# Nanobody mutations against an Erysipelothrix helix-turn-helix regulator

A glutamate near the N terminus of the target, a helix-turn-helix transcriptional regulator from Erysipelothrix, touched both CDR1 and CDR2 of the starting nanobody. All structures and binding effects here were computed rather than measured, and may be mistaken.

Target: MEEHLTIKQMRHIKGLSQESAAKSVGLSREHLGRIEKDPEQLRKVKIDTILNLVNHYGFSIGDVYFFKQ

Starting nanobody: QVQLVESGGGLVQAGGSLTLSCVASGRTSIVALMGWFRQAPGKEREFVAAIMLRSGRTNYADSVKGRFTISRDDAKNTVYLQMNSLKPEETAVYYCAAIRNGRYVDPSGLDVYWGQGTQVTVSS

Numbering is sequential along each chain, and target residues are labelled as such. Nanobody CDR2 met target E3 and D63, CDR3 ran along target E2, H4 and Q9, and framework F37 and F47 covered helical target I13. Each mutant was built from and compared with the working design, the best so far.

## 1. L53H

With L53H, the predicted complex stayed about as stable as before. Both residues hydrogen-bonded to target E3 through their CDR2 backbone, which probably made the side chain unimportant. L53 was kept.

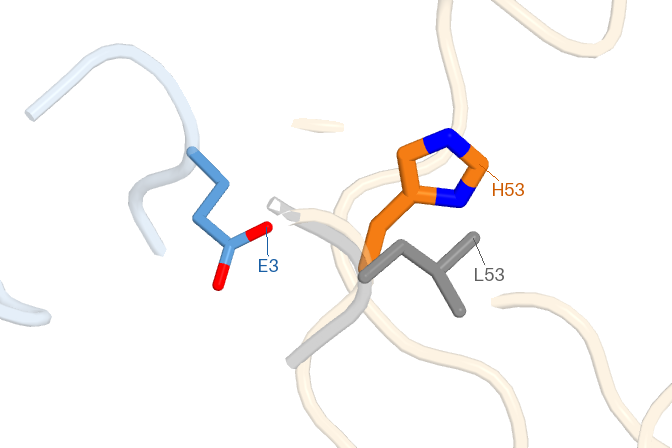
L53H beside target E3, with the old side chain gray, the new one orange and target residues blue. Here and below, any dashes link polar atoms that lie close in one sampled model; the discussion ignores those that don't recur across predictions.

## 2. L53Q, R54H and S55Y

Predicted engagement of the target by the L53Q, R54H, S55Y mutant waned, and it was discarded. Q53 and H54 preserved the contacts with target E3, and Y55 added a backbone hydrogen bond to it. The contacts did not explain the decline, though losing arginine's charge beside a glutamate may have contributed.

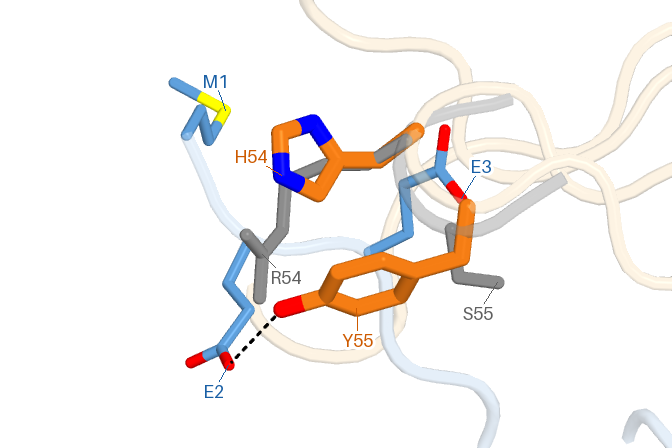
R54H and S55Y with target M1, E2 and E3.

## 3. R57L

The binder with R57L was predicted to fall far below the working design. R57 in CDR2 had rested against target S60 and formed a salt bridge with target D63, whereas the mutant could not be placed reliably. Leucine offers neither charge nor a hydrogen-bonding side chain, probably a poor fit for this polar patch. R57 stayed.

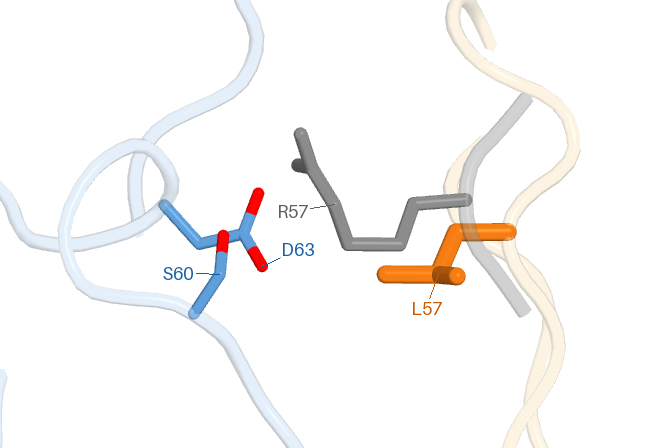
R57L with target S60 and D63.

## 4. A32Y, G102E and V105E

Owing to A32Y, G102E and V105E, the predicted complex weakened sharply, and the set was dropped. A32 had touched target E3, G102 had paired backbones with target H4, and V105 had grazed target Q9. Added bulk or negative charge near the acidic N terminus might have interfered, but no dependable structure emerged.

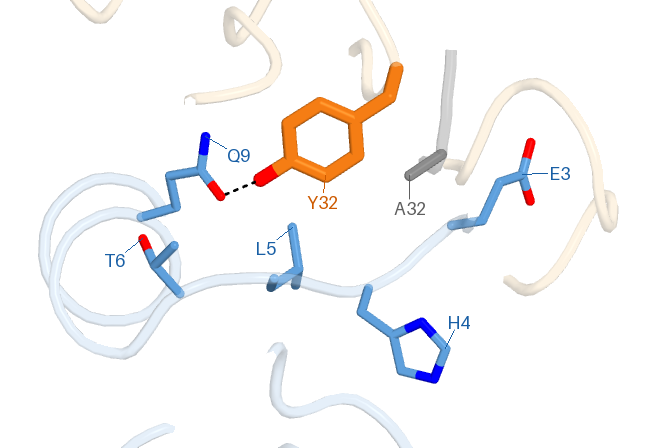
A32Y with target E3, H4, L5, T6 and Q9.

## 5. N101H

Modelled engagement by the N101H mutant declined. N101 in CDR3 had hydrogen-bonded to the backbone of target E2, whereas histidine lay against target E3 instead. The larger ring may have fitted this spot poorly, and N101 remained.

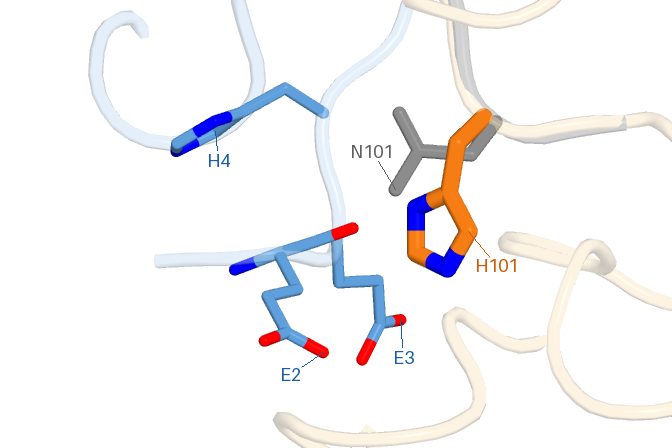
N101H with target E2, E3 and H4.

## 6. A32K, L53K and Y104H

The binder with A32K, L53K and Y104H was predicted to underperform the working design badly, and was rejected. A32 and L53 had contacted target E3, while Y104 had no consistent partner. Lysines might seem suited to a glutamate, but the mutant's placement was uncertain and no single cause could be assigned.

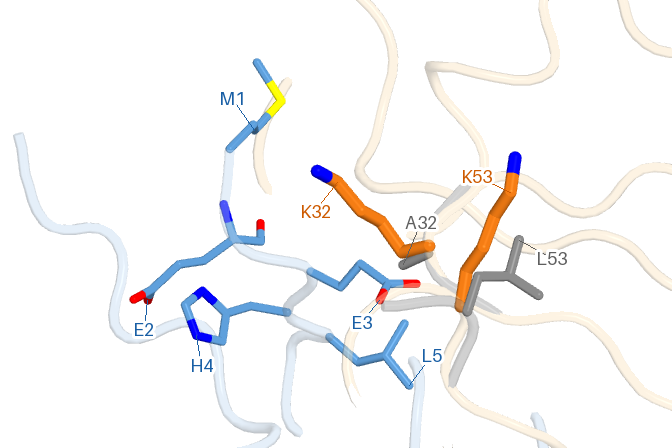
A32K and L53K laid onto the earlier design's pose, with target M1 through L5.

## 7. I99F, R103K and S108G

Owing to I99F, R103K and S108G in CDR3, the predicted complex strengthened, and this became the working design. F99 extended the packing from target I13 to Q9, and K103 kept the contact with target Y65. Where serine had lacked a steady partner, the G108 backbone hydrogen-bonded to target K8 and E36.

Nanobody P107 also reached target P39 and L33 reached target I13, while CDR2 lost packing with target G58 and S60. A larger hydrophobic face and a more pliable loop plausibly helped, though their effects were not separated.

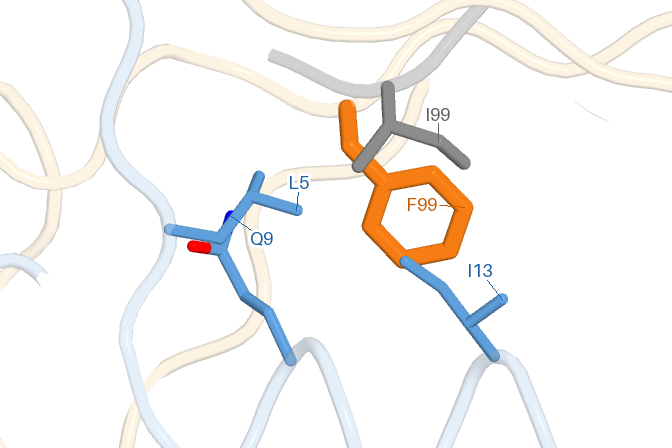
I99F with target L5, Q9 and I13.

## 8. R57Y, F99Y and N101S

Predicted engagement by the R57Y, F99Y, N101S mutant persisted essentially unchanged, so none was adopted. Nanobody Y57 traded the salt bridge for a hydrogen bond to the target G58 backbone and packing against target F59. Y99 added packing and a hydrogen bond with target H12, while S101 lost the bond to target E2. Gains may have offset losses.

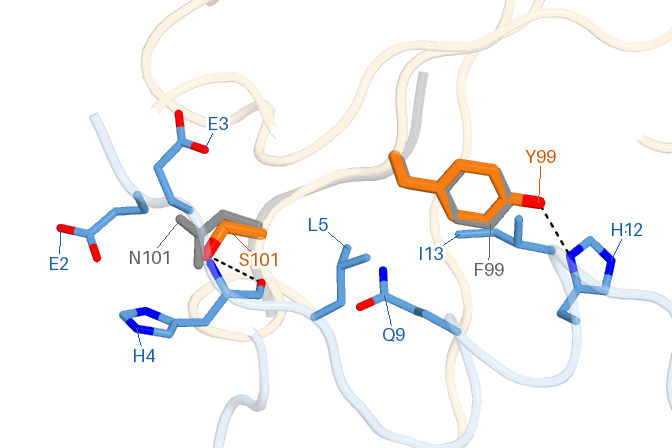
F99Y and N101S with target E2 through L5, Q9, H12 and I13.

## 9. N101S

The binder with N101S alone was predicted to match the working design, which was retained. Serine only brushed target E2 and H4, and nanobody R57 regained target S60. The asparagine's hydrogen bond thus seemed dispensable, suggesting that histidine's drawback had been its bulk.

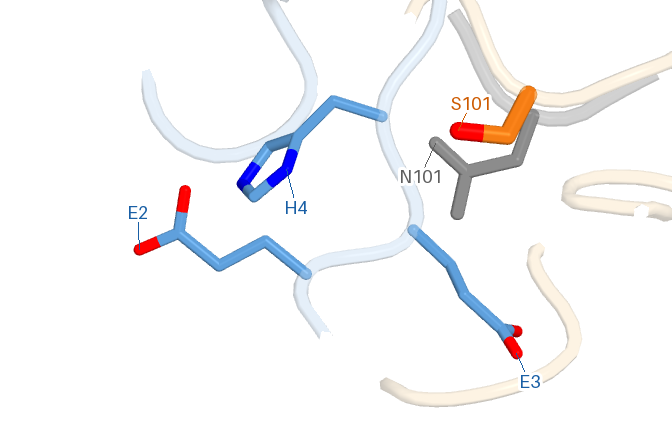
N101S with target E2, E3 and H4.

## 10. G102S

Owing to G102S, the modelled complex weakened, and glycine was kept. Serine preserved the backbone bond with target H4 and added packing against target L5 and Y65. However, nanobody F99, K103 and P107 lost contact with target Q9, Y65 and P39, respectively. Even a small side chain here apparently displaced CDR3.

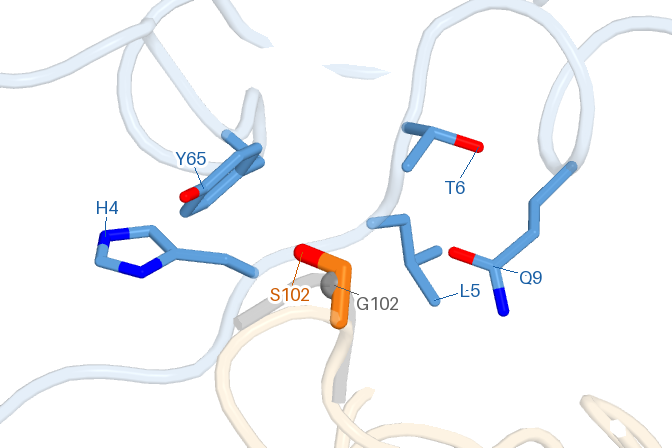
G102S with target H4, L5, T6, Q9 and Y65.

## 11. L53K and L110I

Predicted engagement by the L53K, L110I mutant intensified, making it the working design. K53 lost the backbone bond to target E3 and barely reached it. I110 in CDR3 retained packing with target K8 and H12 and a backbone bond to target Q9, but no longer packed against Q9. The contacts left the gain unexplained, though lysine may have favored the acidic surroundings.

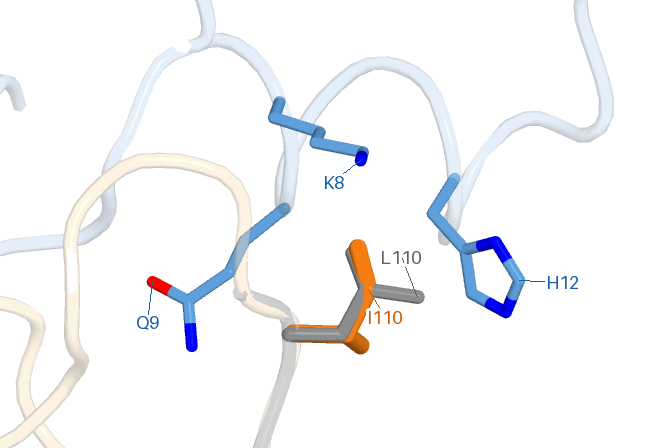
L110I with target K8, Q9 and H12.

## 12. R54K, R100T and G102T

The binder with R54K, R100T and G102T was predicted to trail the working design by a wide margin, and was discarded. The original residues had made backbone bonds to target E3, Q9 and H4, respectively. No trustworthy arrangement was found for the mutant. Given the serine result, branched threonine at 102 was a plausible cause.

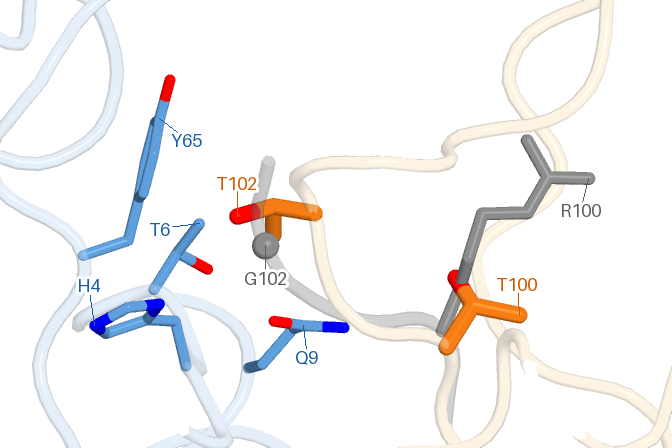
G102T and R100T with target H4, T6, Q9 and Y65.

## 13. N101S

With N101S in the updated working design, the predicted complex held as before. Serine lay against target E2 without the hydrogen bond, while nanobody A32 and M52 gained contact with target L5 and F59, respectively. A small polar residue again seemed sufficient, but it was not adopted.

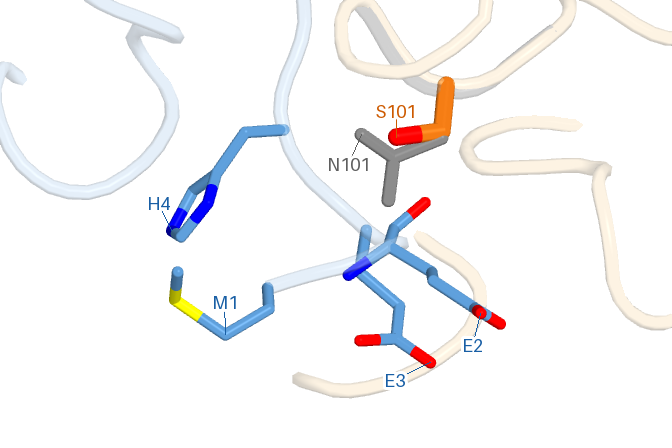
N101S with target M1 through H4.

## 14. R54K

Modelled engagement by the R54K mutant was about the same, and R54 stayed. Lysine conserved the charge, packing and backbone bond at target E3. This pointed toward the threonines as the problem in mutant 12.

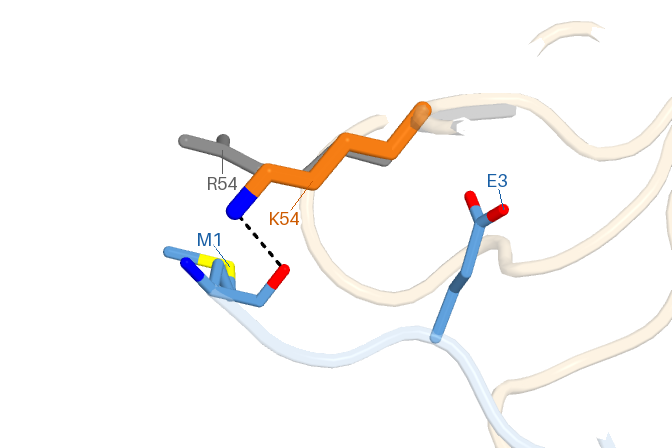
R54K with target M1 and E3.

## 15. L33F, N59Q and D106Q

The binder with L33F, N59Q and D106Q was predicted to perform far worse than the working design, and was rejected. N59 in CDR2 had hydrogen-bonded to target K14 and the backbone of target Y57 and G58, whereas glutamine merely rested on target F59. F33 in CDR1 lost target F59, and Q106 lost a faint contact with target F67.

Nanobody P107 and G108 also lost contact with target P39 and K8, although new contacts appeared elsewhere. The longer amide probably misfitted asparagine's network, but it was not tested alone.

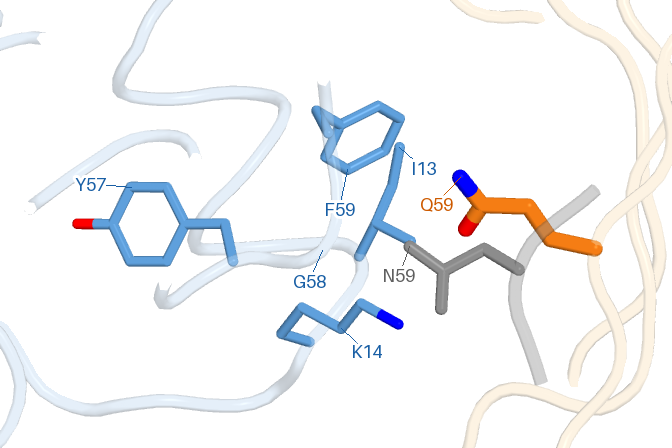
N59Q with target I13, K14, Y57, G58 and F59.

## 16. D111G

Owing to D111G, the predicted complex strengthened, and the mutation was carried forward. Both residues only grazed target Q9, so contacts did not account for the gain. Removing a negative charge or freeing the CDR3 backbone might have helped.

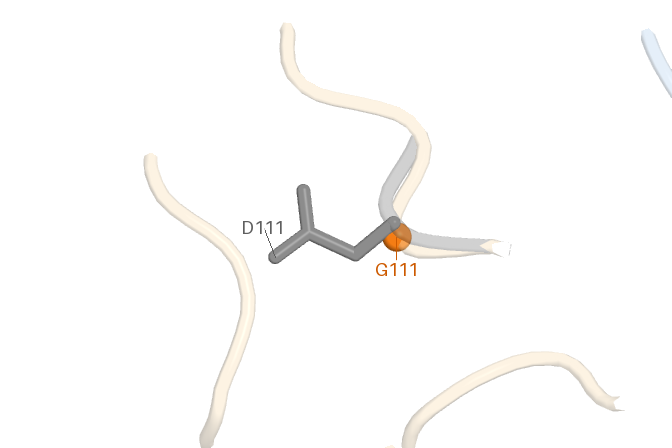
D111G, with no target residue close enough to be drawn.

## 17. L33W, M52K and K103F

Predicted engagement by the L33W, M52K, K103F mutant fell steeply, and it was dropped. L33 had packed against target L5, I13 and F59, M52 against target E3, L5 and D63, and K103 against target Y65. The mutant's position was unresolved. Crowding at 33 or a charge beside hydrophobic target L5 could have been responsible.

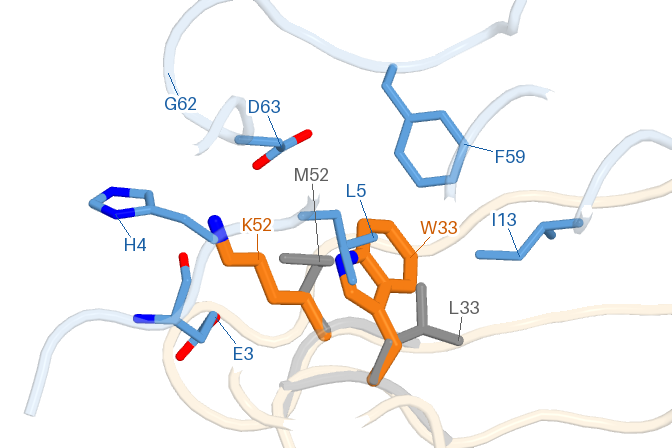
L33W and M52K laid onto the earlier design's pose, with target residues including L5, I13, F59 and D63.

## 18. S29F, M52W and R57K

The binder with S29F, M52W and R57K was predicted to outbind the working design, and replaced it. W52 kept methionine's partners and added target H4 and F59, while K57 preserved the salt bridge with target D63. F29 in CDR1 had no steady partner, where serine had brushed target M1.

Nanobody A32 lost target E3, and L33 lost target L5 and I13. The broad indole may have taken over packing from CDR1, although its contribution was not isolated.

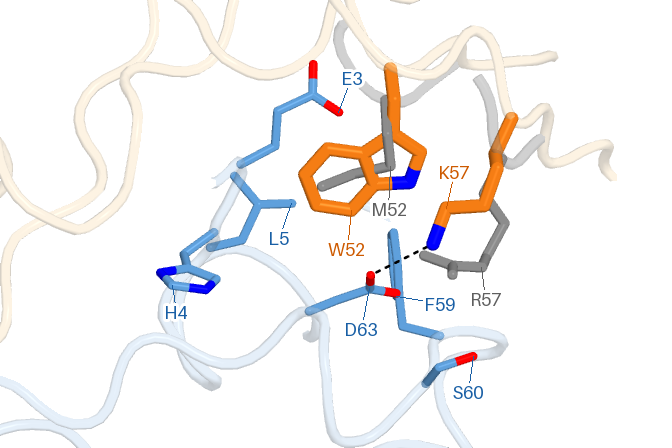
M52W and R57K with target E3, H4, L5, F59, S60 and D63.

## 19. G102L, G109A and I110Y

Owing to G102L, G109A and I110Y, the predicted complex weakened greatly, and the set was discarded. G102 had bonded to target H4, G109 had skimmed target T6 and K8, and I110 had contacted target K8, Q9 and H12. All were enlarged, and no reliable binding mode resulted. Crowding was plausible, particularly at 102.

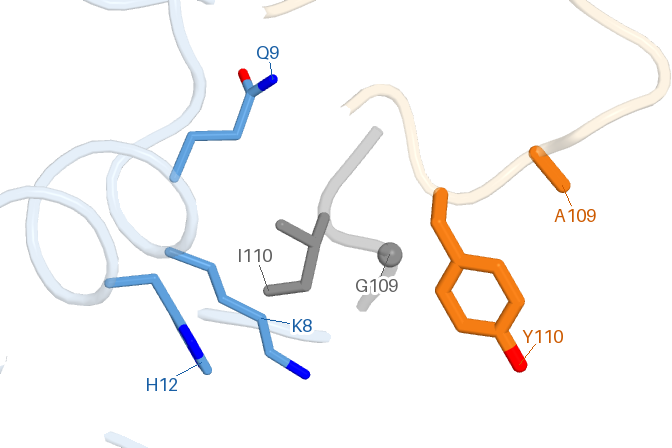
I110Y and G109A laid onto the earlier design's pose, with target K8, Q9 and H12.

## What the predictions favored

Mutant 18 was the best overall, with a confidently modelled interface and far better predicted binding than the start. It carried S29F, M52W, L53K, R57K, I99F, R103K, S108G, L110I and D111G.

Final nanobody: QVQLVESGGGLVQAGGSLTLSCVASGRTFIVALMGWFRQAPGKEREFVAAIWKRSGKTNYADSVKGRFTISRDDAKNTVYLQMNSLKPEETAVYYCAAFRNGKYVDPGGIGVYWGQGTQVTVSS

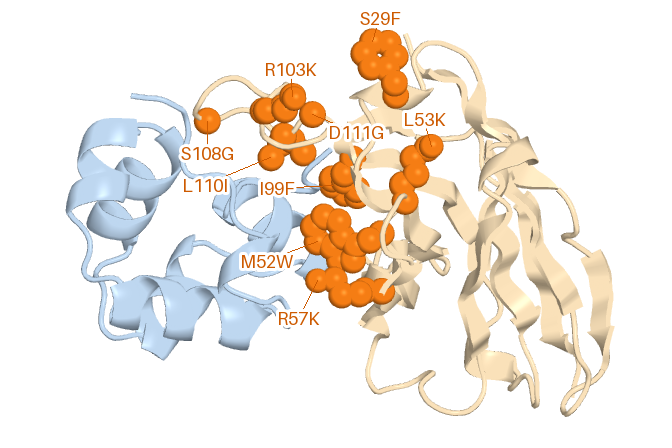
The final complex, with the target pale blue, the nanobody pale orange and side chains differing from the start as orange spheres.

The predictions favored aromatic cover for the target's hydrophobic residues: nanobody F37, F47 and F99 on target I13, and W52 on target L5 and F59. Around these, they favored backbone bonds from positions 53–55 to target E3, a basic residue at 57 facing target D63, and N59 bonding to target K14 and G58. Tyrosine at 57 was tolerated in one combination.

In CDR3, they favored a small polar residue at 101, glycine at 102 against target H4, glycine at 108 against target K8 and E36, aliphatic I110 against target K8 and H12, and glycine at 111. The clearest choices to avoid were leucine at 57, histidine at 101 and a side chain at 102. Larger residues at 32, 33 and 59 were also suspect, but appeared only in combinations.